User: How can a small binder grip a helical surface that mixes greasy, aromatic patches with charged side chains? My target is a TetR/AcrR family transcriptional regulator from Lactobacillaceae.

Target sequence: MNKFIQKEYATFVDDITTHHFKELEQLLEVYFDYFKNNPAVLSAIVSASIEGFALRKQSDYLLDFFKTRIKNQQPAPIEIAYYSGAIFASLLYWRENDYQYSAAELAEHLAEKIKNDLLQTGEKIF

Starting minibinder: SFREELMAGLDFFPGALNAIGLGDPERVLRIARSYLESLAREFGIEVDFDDDESLDRFAEEYAEAIRREGLSPEPARFVYLAVLLYKRYSRQ

Model: It has to cover nonpolar surface while leaving charges with partners or water. This design meets the target mainly through helices 1 and 4. All structures and binding effects here are computed, not measured.

User: Binder Arg3 touches target Ile50, Gly15 grazes target Tyr61, and Asn18 hydrogen-bonds to target Asp64. Is the helix 1 mutant Arg3→Lys, Gly15→Ile and Asn18→Asp an upgrade?

Model: No, a large predicted downgrade, so the start remains the incumbent, the best design so far. The mutant cannot be placed reliably on the target. Crowding by isoleucine or repulsion between aspartate and target Asp64 is plausible, but neither is isolated.

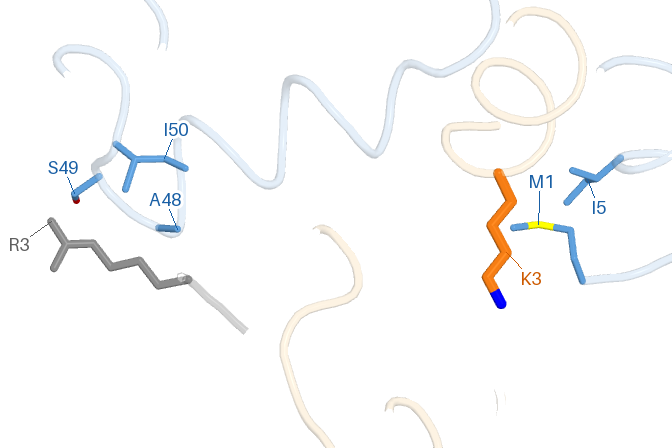
Arg3→Lys, with the mutant laid onto the earlier pose, shows the old side chain in gray, the new in orange, and target residues including Ala48 and Ile50 in blue. These views use one predicted model apiece and draw its polar contacts as dashes; a bond that most other predictions lack is treated as absent in the text.

User: Pro14, in binder helix 1, rests against target Tyr61. Does the Pro14→Phe mutant bind less well than the incumbent?

Model: No, it is predicted to bind better and becomes the incumbent. Phenylalanine keeps that contact and reaches target Tyr31, Lys57 and Gln58. It probably fills more of the site, and losing proline may also ease the helix.

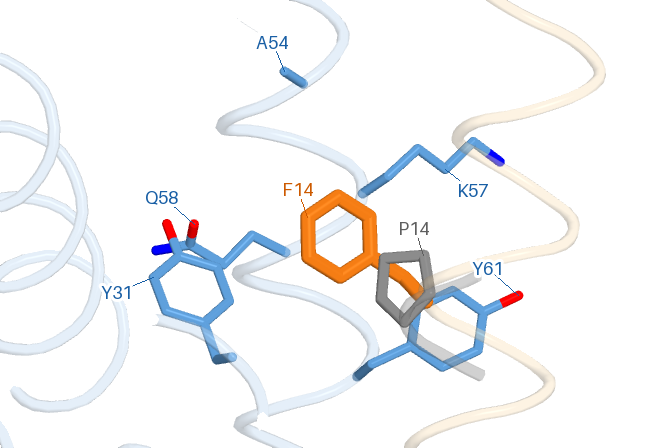
Pro14→Phe is shown with target Tyr31, Lys57, Gln58 and Tyr61.

User: Binder Met7, in helix 1, lies against target Ile50 and Phe53. Which way does binding move with Met7→Glu?

Model: Neither way appreciably, by prediction, so the incumbent stays. Glutamate touches the same residues, perhaps through its methylene groups while its charge stays in water.

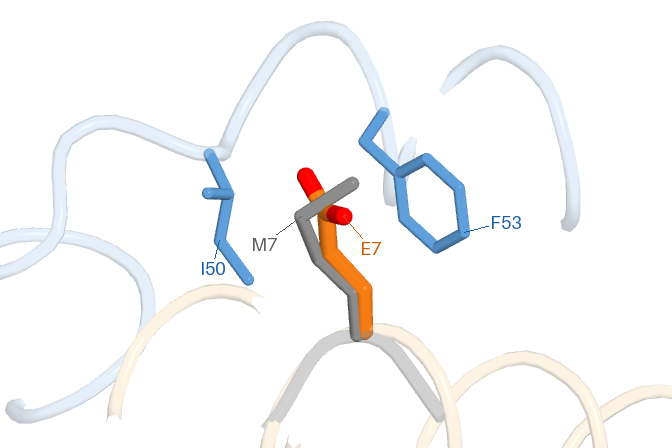
Met7→Glu is shown beside target Ile50 and Phe53.

User: In binder helix 1, Phe2 touches target Ala44 and Ala48, and Asn18 now meets target Tyr61. In helix 4, Leu81 contacts target Tyr9 and Phe12. Does binding go down after Phe2→Met, Asn18→Asp and Leu81→Tyr?

Model: Yes, predicted binding falls, and the swaps are dropped. Methionine only brushes target Ala44, while tyrosine adds target Val13 and Tyr34. Aspartate pairs with target Arg69 but approaches the like-charged target Asp64. Repulsion and lost packing may outweigh the gains.

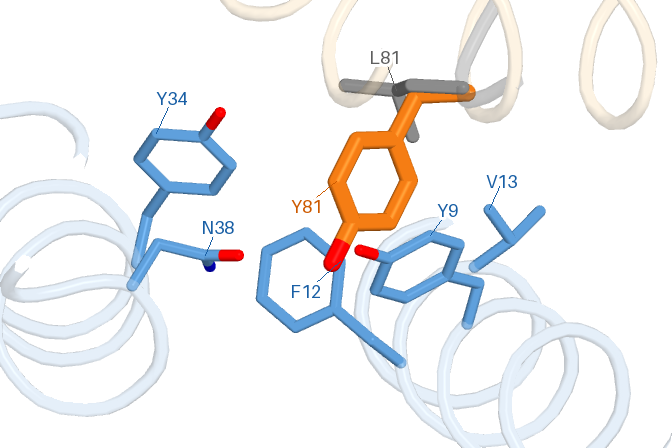
Leu81→Tyr is shown among target Tyr9, Phe12, Val13 and Tyr34.

User: Is Leu81→Ile alone, at that spot against target Tyr9 and Phe12, an upgrade?

Model: No, a large computed downgrade, so leucine stays. Isoleucine trades target Phe12 for Tyr34, and binder Arg77 loses its hydrogen bond to target Asn38 while gaining one to target Tyr9. Branching next to the backbone may change how helix 4 sits.

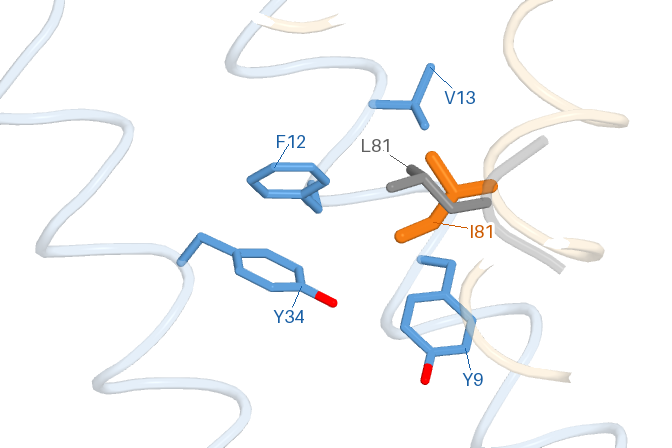
Leu81→Ile is shown with target Tyr9, Phe12 and Tyr34.

User: Binder Phe2 covers target Ala44 and Ala48, Glu60 in helix 3 touches target Met1, and Phe78 in helix 4 meets target Tyr34 and Val41. Does a mutant with Phe2→Tyr, Glu60→Asn and Phe78→Met bind less well?

Model: Yes, less well in the prediction, and the incumbent holds. Tyrosine only skims target Ala44, asparagine scarcely reaches target Asn2 and Gln6, and methionine keeps target Tyr34 but loses Val41. Thinner packing is a likely cause, though no single swap can be blamed.

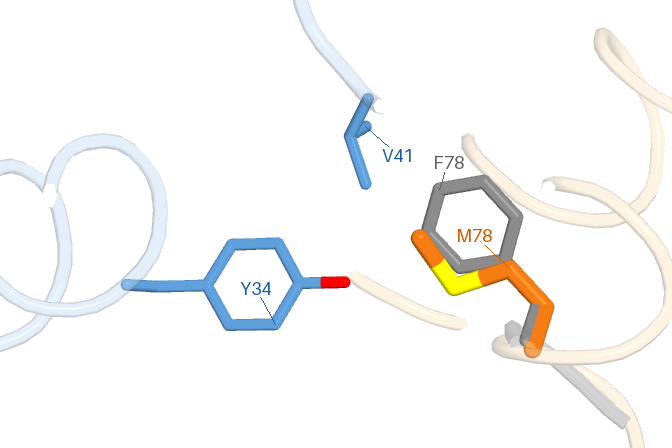
Phe78→Met is shown beside target Tyr34 and Val41.

User: Binder Arg3 touches target Ile50. In helix 4, Glu74 lies against target Ala40 and Ala44, while binder Ala76 has no lasting partner. What direction does binding take with Arg3→Phe, Glu74→Lys and Ala76→Val?

Model: Sharply downward, as modelled, so none is kept. Phenylalanine moves to target Ala48, lysine keeps glutamate's neighbours, and valine remains unengaged. Binder Phe2 loses target Ala48 and binder Met7 loses target Ile50, suggesting that helix 1 is disturbed.

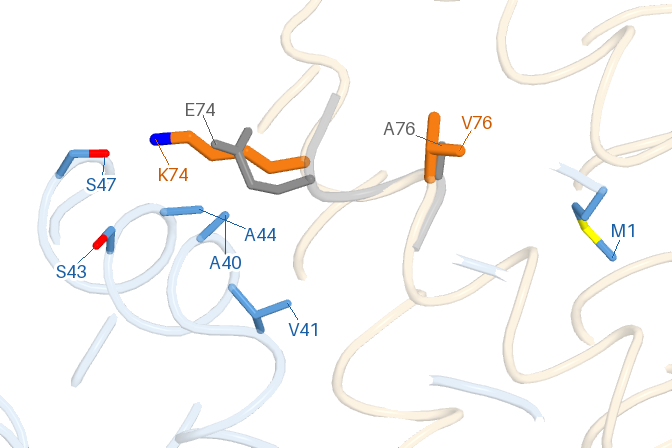
Glu74→Lys and Ala76→Val are shown with target Ala40, Val41 and Ala44.

User: Binder Met7 touches target Ile50 and Phe53, and Gly21 in helix 1 grazes target Phe21. Arg88 in helix 4 contacts target Val13, salt-bridges to target Asp14 and hydrogen-bonds to target Thr17. Does binding drop after Met7→Glu, Gly21→Ala and Arg88→Lys?

Model: No, predicted binding rises greatly, and this mutant becomes the incumbent. Glutamate keeps methionine's partners, alanine nestles against target Phe21 and Phe65, and binder Leu22 also reaches that Phe65. Lysine retains the salt bridge but not the hydrogen bond. Since Met7→Glu alone is neutral, the gain probably involves the other swaps, perhaps through alanine's added packing and preference for helices.

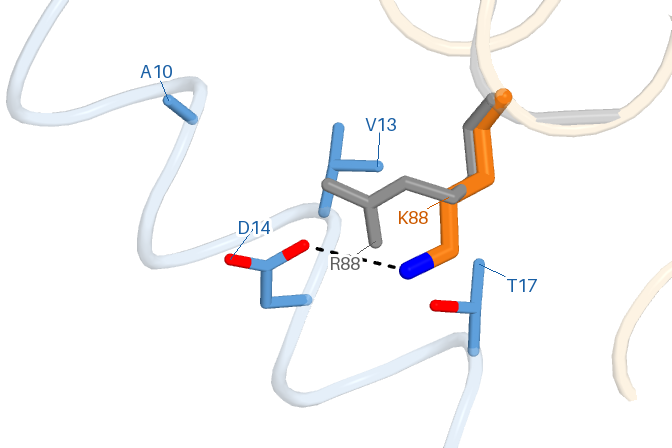
Arg88→Lys is shown with target Val13, Asp14 and Thr17.

User: Binder Arg3 still leans on target Ile50. Is Arg3→Lys by itself an upgrade?

Model: No, more of a predicted sidegrade, so arginine stays. Lysine makes the same contact, and either long, positive side chain seems to serve. That points toward Gly15→Ile or Asn18→Asp as the first mutant's trouble, although the background differs.

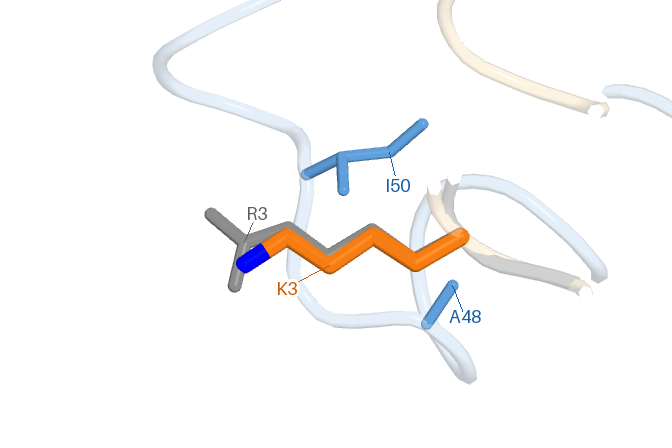
Arg3→Lys is shown near target Ala48 and Ile50.

User: Phe13, in binder helix 1, sits against target Tyr34 and Phe35. Does the Phe13→Tyr mutant bind less well than the incumbent?

Model: Yes, it is expected to bind less well and is set aside. The ring keeps its partners, so the contacts do not explain the loss. The added hydroxyl may be costly to bury.

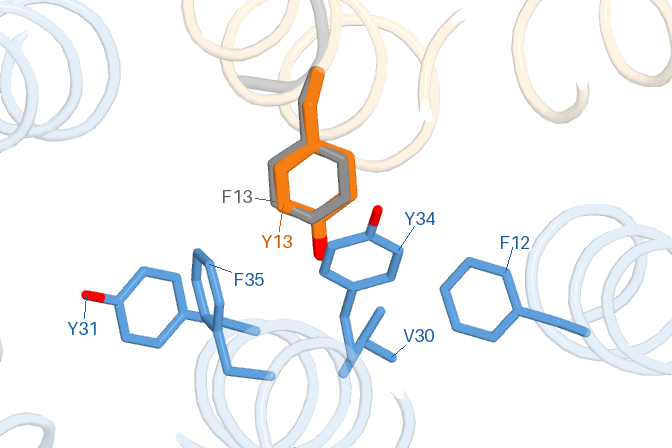
Phe13→Tyr is shown among target Phe12, Val30, Tyr34 and Phe35.

User: Binder Ala21 touches target Phe21 and Phe65, while binder Glu46, in a loop, has no regular contact. Arg77 in helix 4 lies along target Tyr9 and hydrogen-bonds to target Asn38. Which way does binding go with Ala21→Gly, Glu46→Ser and Arg77→Lys?

Model: Steeply downward in the prediction, leaving the incumbent in place. Glycine makes a backbone hydrogen bond to target Arg69 but gives up the aromatic contacts. Lysine keeps target Tyr9 without Asn38, and serine remains unengaged. Either loss could contribute.

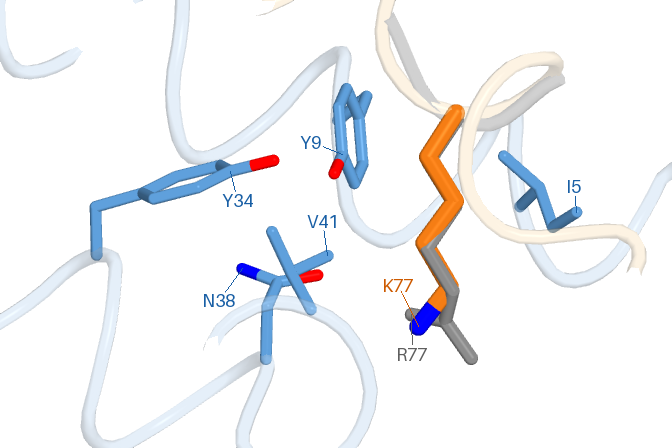
Arg77→Lys is shown with target Tyr9, Tyr34 and Asn38.

User: Binder Glu7 meets target Ile50 and Phe53, binder Phe13 meets target Tyr34 and Phe35, and Arg27 in helix 2 salt-bridges to target Asp64. Is Glu7→Asp with Phe13→Pro and Arg27→Val an upgrade?

Model: No, a large predicted downgrade, and it is discarded. No dependable binding arrangement emerges, so new contacts are unknown. Proline could disrupt helix 1, and valine cannot form a salt bridge.

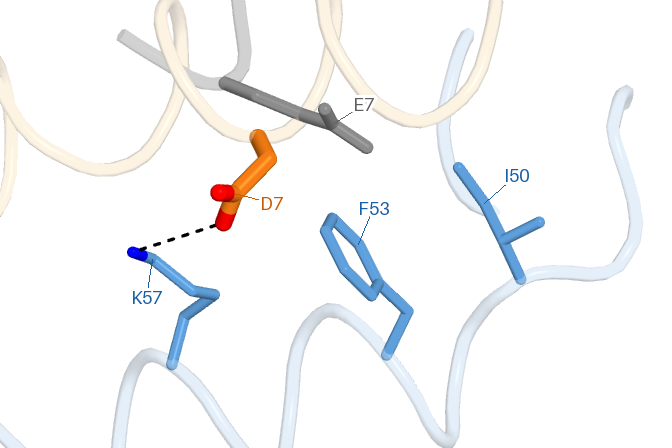
Glu7→Asp is shown with target Ile50, Phe53 and Lys57.

User: Does Phe13→Met, replacing the ring against target Tyr34 and Phe35, make the design bind less well?

Model: Yes, modelled binding is weaker, so phenylalanine stays. Methionine reaches the same residues, while binder Leu17 trades target Leu27 for Phe12. Together with the tyrosine result, this suggests a preference for a flat, wholly nonpolar ring.

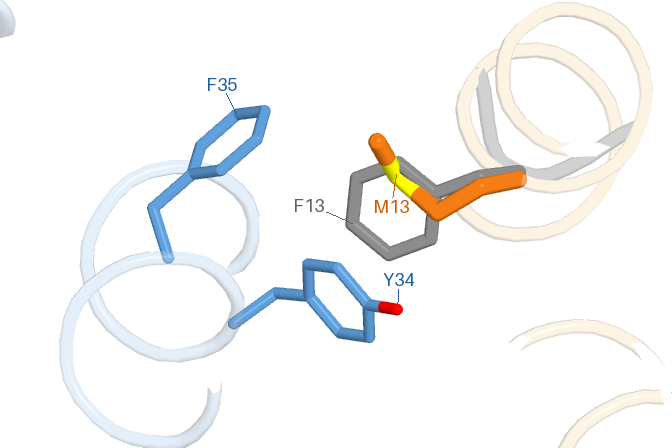
Phe13→Met is shown beside target Tyr34 and Phe35.

User: Binder Arg77 spans target Tyr9 and Asn38. In which direction does Arg77→Ser move binding?

Model: Downward, by prediction, and arginine is retained. Serine hydrogen-bonds to target Tyr9 and Tyr34 instead of Asn38, and binder Leu81 loses target Tyr9. The new bonds apparently cannot replace arginine's reach and packing.

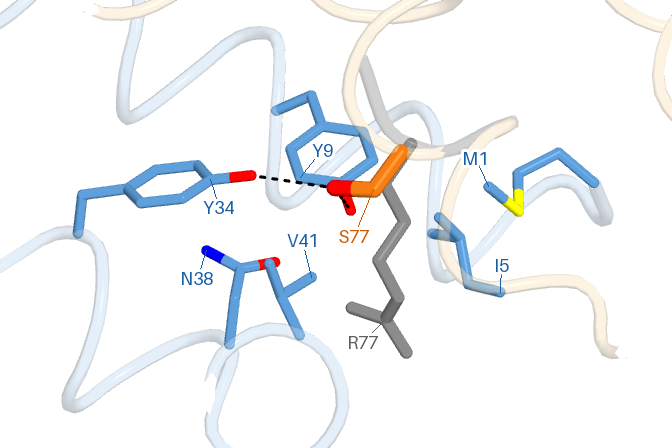
Arg77→Ser is shown near target Tyr9, Tyr34 and Asn38.

User: Binder Phe14 contacts target Tyr31, Ala54, Lys57, Gln58 and Tyr61. After Phe14→Met, does binding go down?

Model: No, predicted binding goes up instead, making this the incumbent. Methionine keeps only target Lys57, Gln58 and Tyr61, while binder Leu10 picks up target Ala54. The contacts alone do not explain the gain, but a flexible chain may fit more comfortably than either proline or phenylalanine.

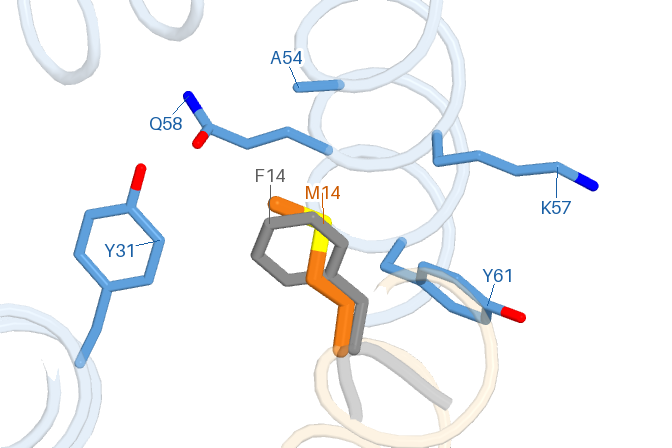
Phe14→Met is shown with target Tyr31, Ala54, Lys57, Gln58 and Tyr61.

User: Along binder helix 1, Leu6 touches target Ala44 and Ile50, Ile20 touches target Ile16 and Phe21, and Leu22 touches target Phe65 and Thr68. Is Leu6→Val with Ile20→Leu and Leu22→Asn an upgrade?

Model: No, a large computed downgrade, so the incumbent stands. Valine keeps the same partners, and the new leucine adds target Thr17. Asparagine hydrogen-bonds to target Thr68 and Arg69 but leaves Phe65. Lost nonpolar cover and valine's weaker helix preference may both matter.

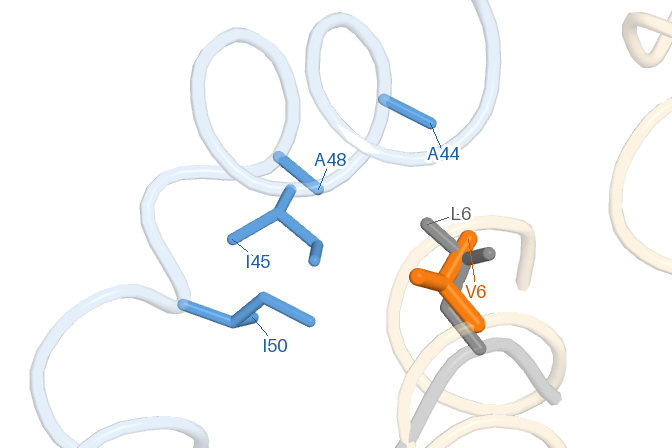
Leu6→Val is shown among target Ala44, Ile45, Ala48 and Ile50.

User: Which design comes out best overall?

Model: The one carrying Met7→Glu, Pro14→Met, Gly21→Ala and Arg88→Lys, which is predicted to bind far better than the start, with a confidently modelled interface.

Its sequence: SFREELEAGLDFFMGALNAIALGDPERVLRIARSYLESLAREFGIEVDFDDDESLDRFAEEYAEAIRREGLSPEPARFVYLAVLLYKKYSRQ

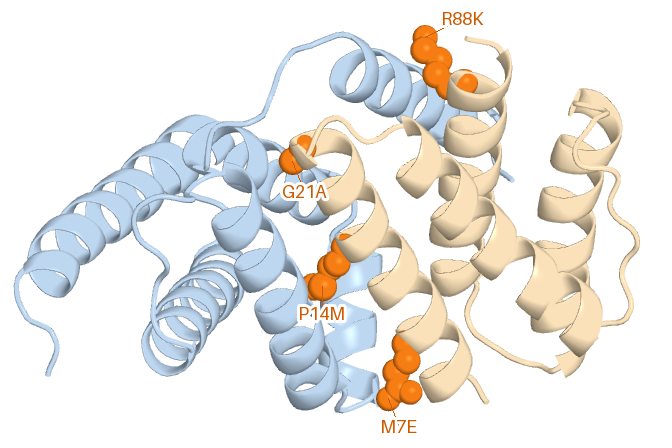
The whole final complex shows the target in pale blue and the binder in pale orange, with side chains that differ from the start as orange spheres.

User: What does this target want from a binder?

Model: The predictions favor closely fitted nonpolar side chains, supported by polar partners. On binder helix 1, that means phenylalanine at 13 against target Tyr34 and Phe35, and flexible methionine at 14 against target Tyr61. Combined swaps also suggest keeping binder Phe2 over target Ala44 and Ala48, and binder Ala21 and Leu22 by target Phe65. Binder position 3 tolerates lysine, and 7 tolerates glutamate.

On helix 4, they favor leucine at 81 against target Tyr9 and Phe12, and arginine at 77 reaching target Asn38. Modelled salt bridges join binder Asp11, Arg27 and Lys88 to target Lys57, Asp64 and Asp14 respectively, though none is tested alone.

They disfavor isoleucine at binder position 81, tyrosine or methionine at 13, and serine at 77. Less certainly, they argue against aspartate at 18, proline at 13 and asparagine at 22. Side-chain shape appears to matter more here than simply touching more of the target.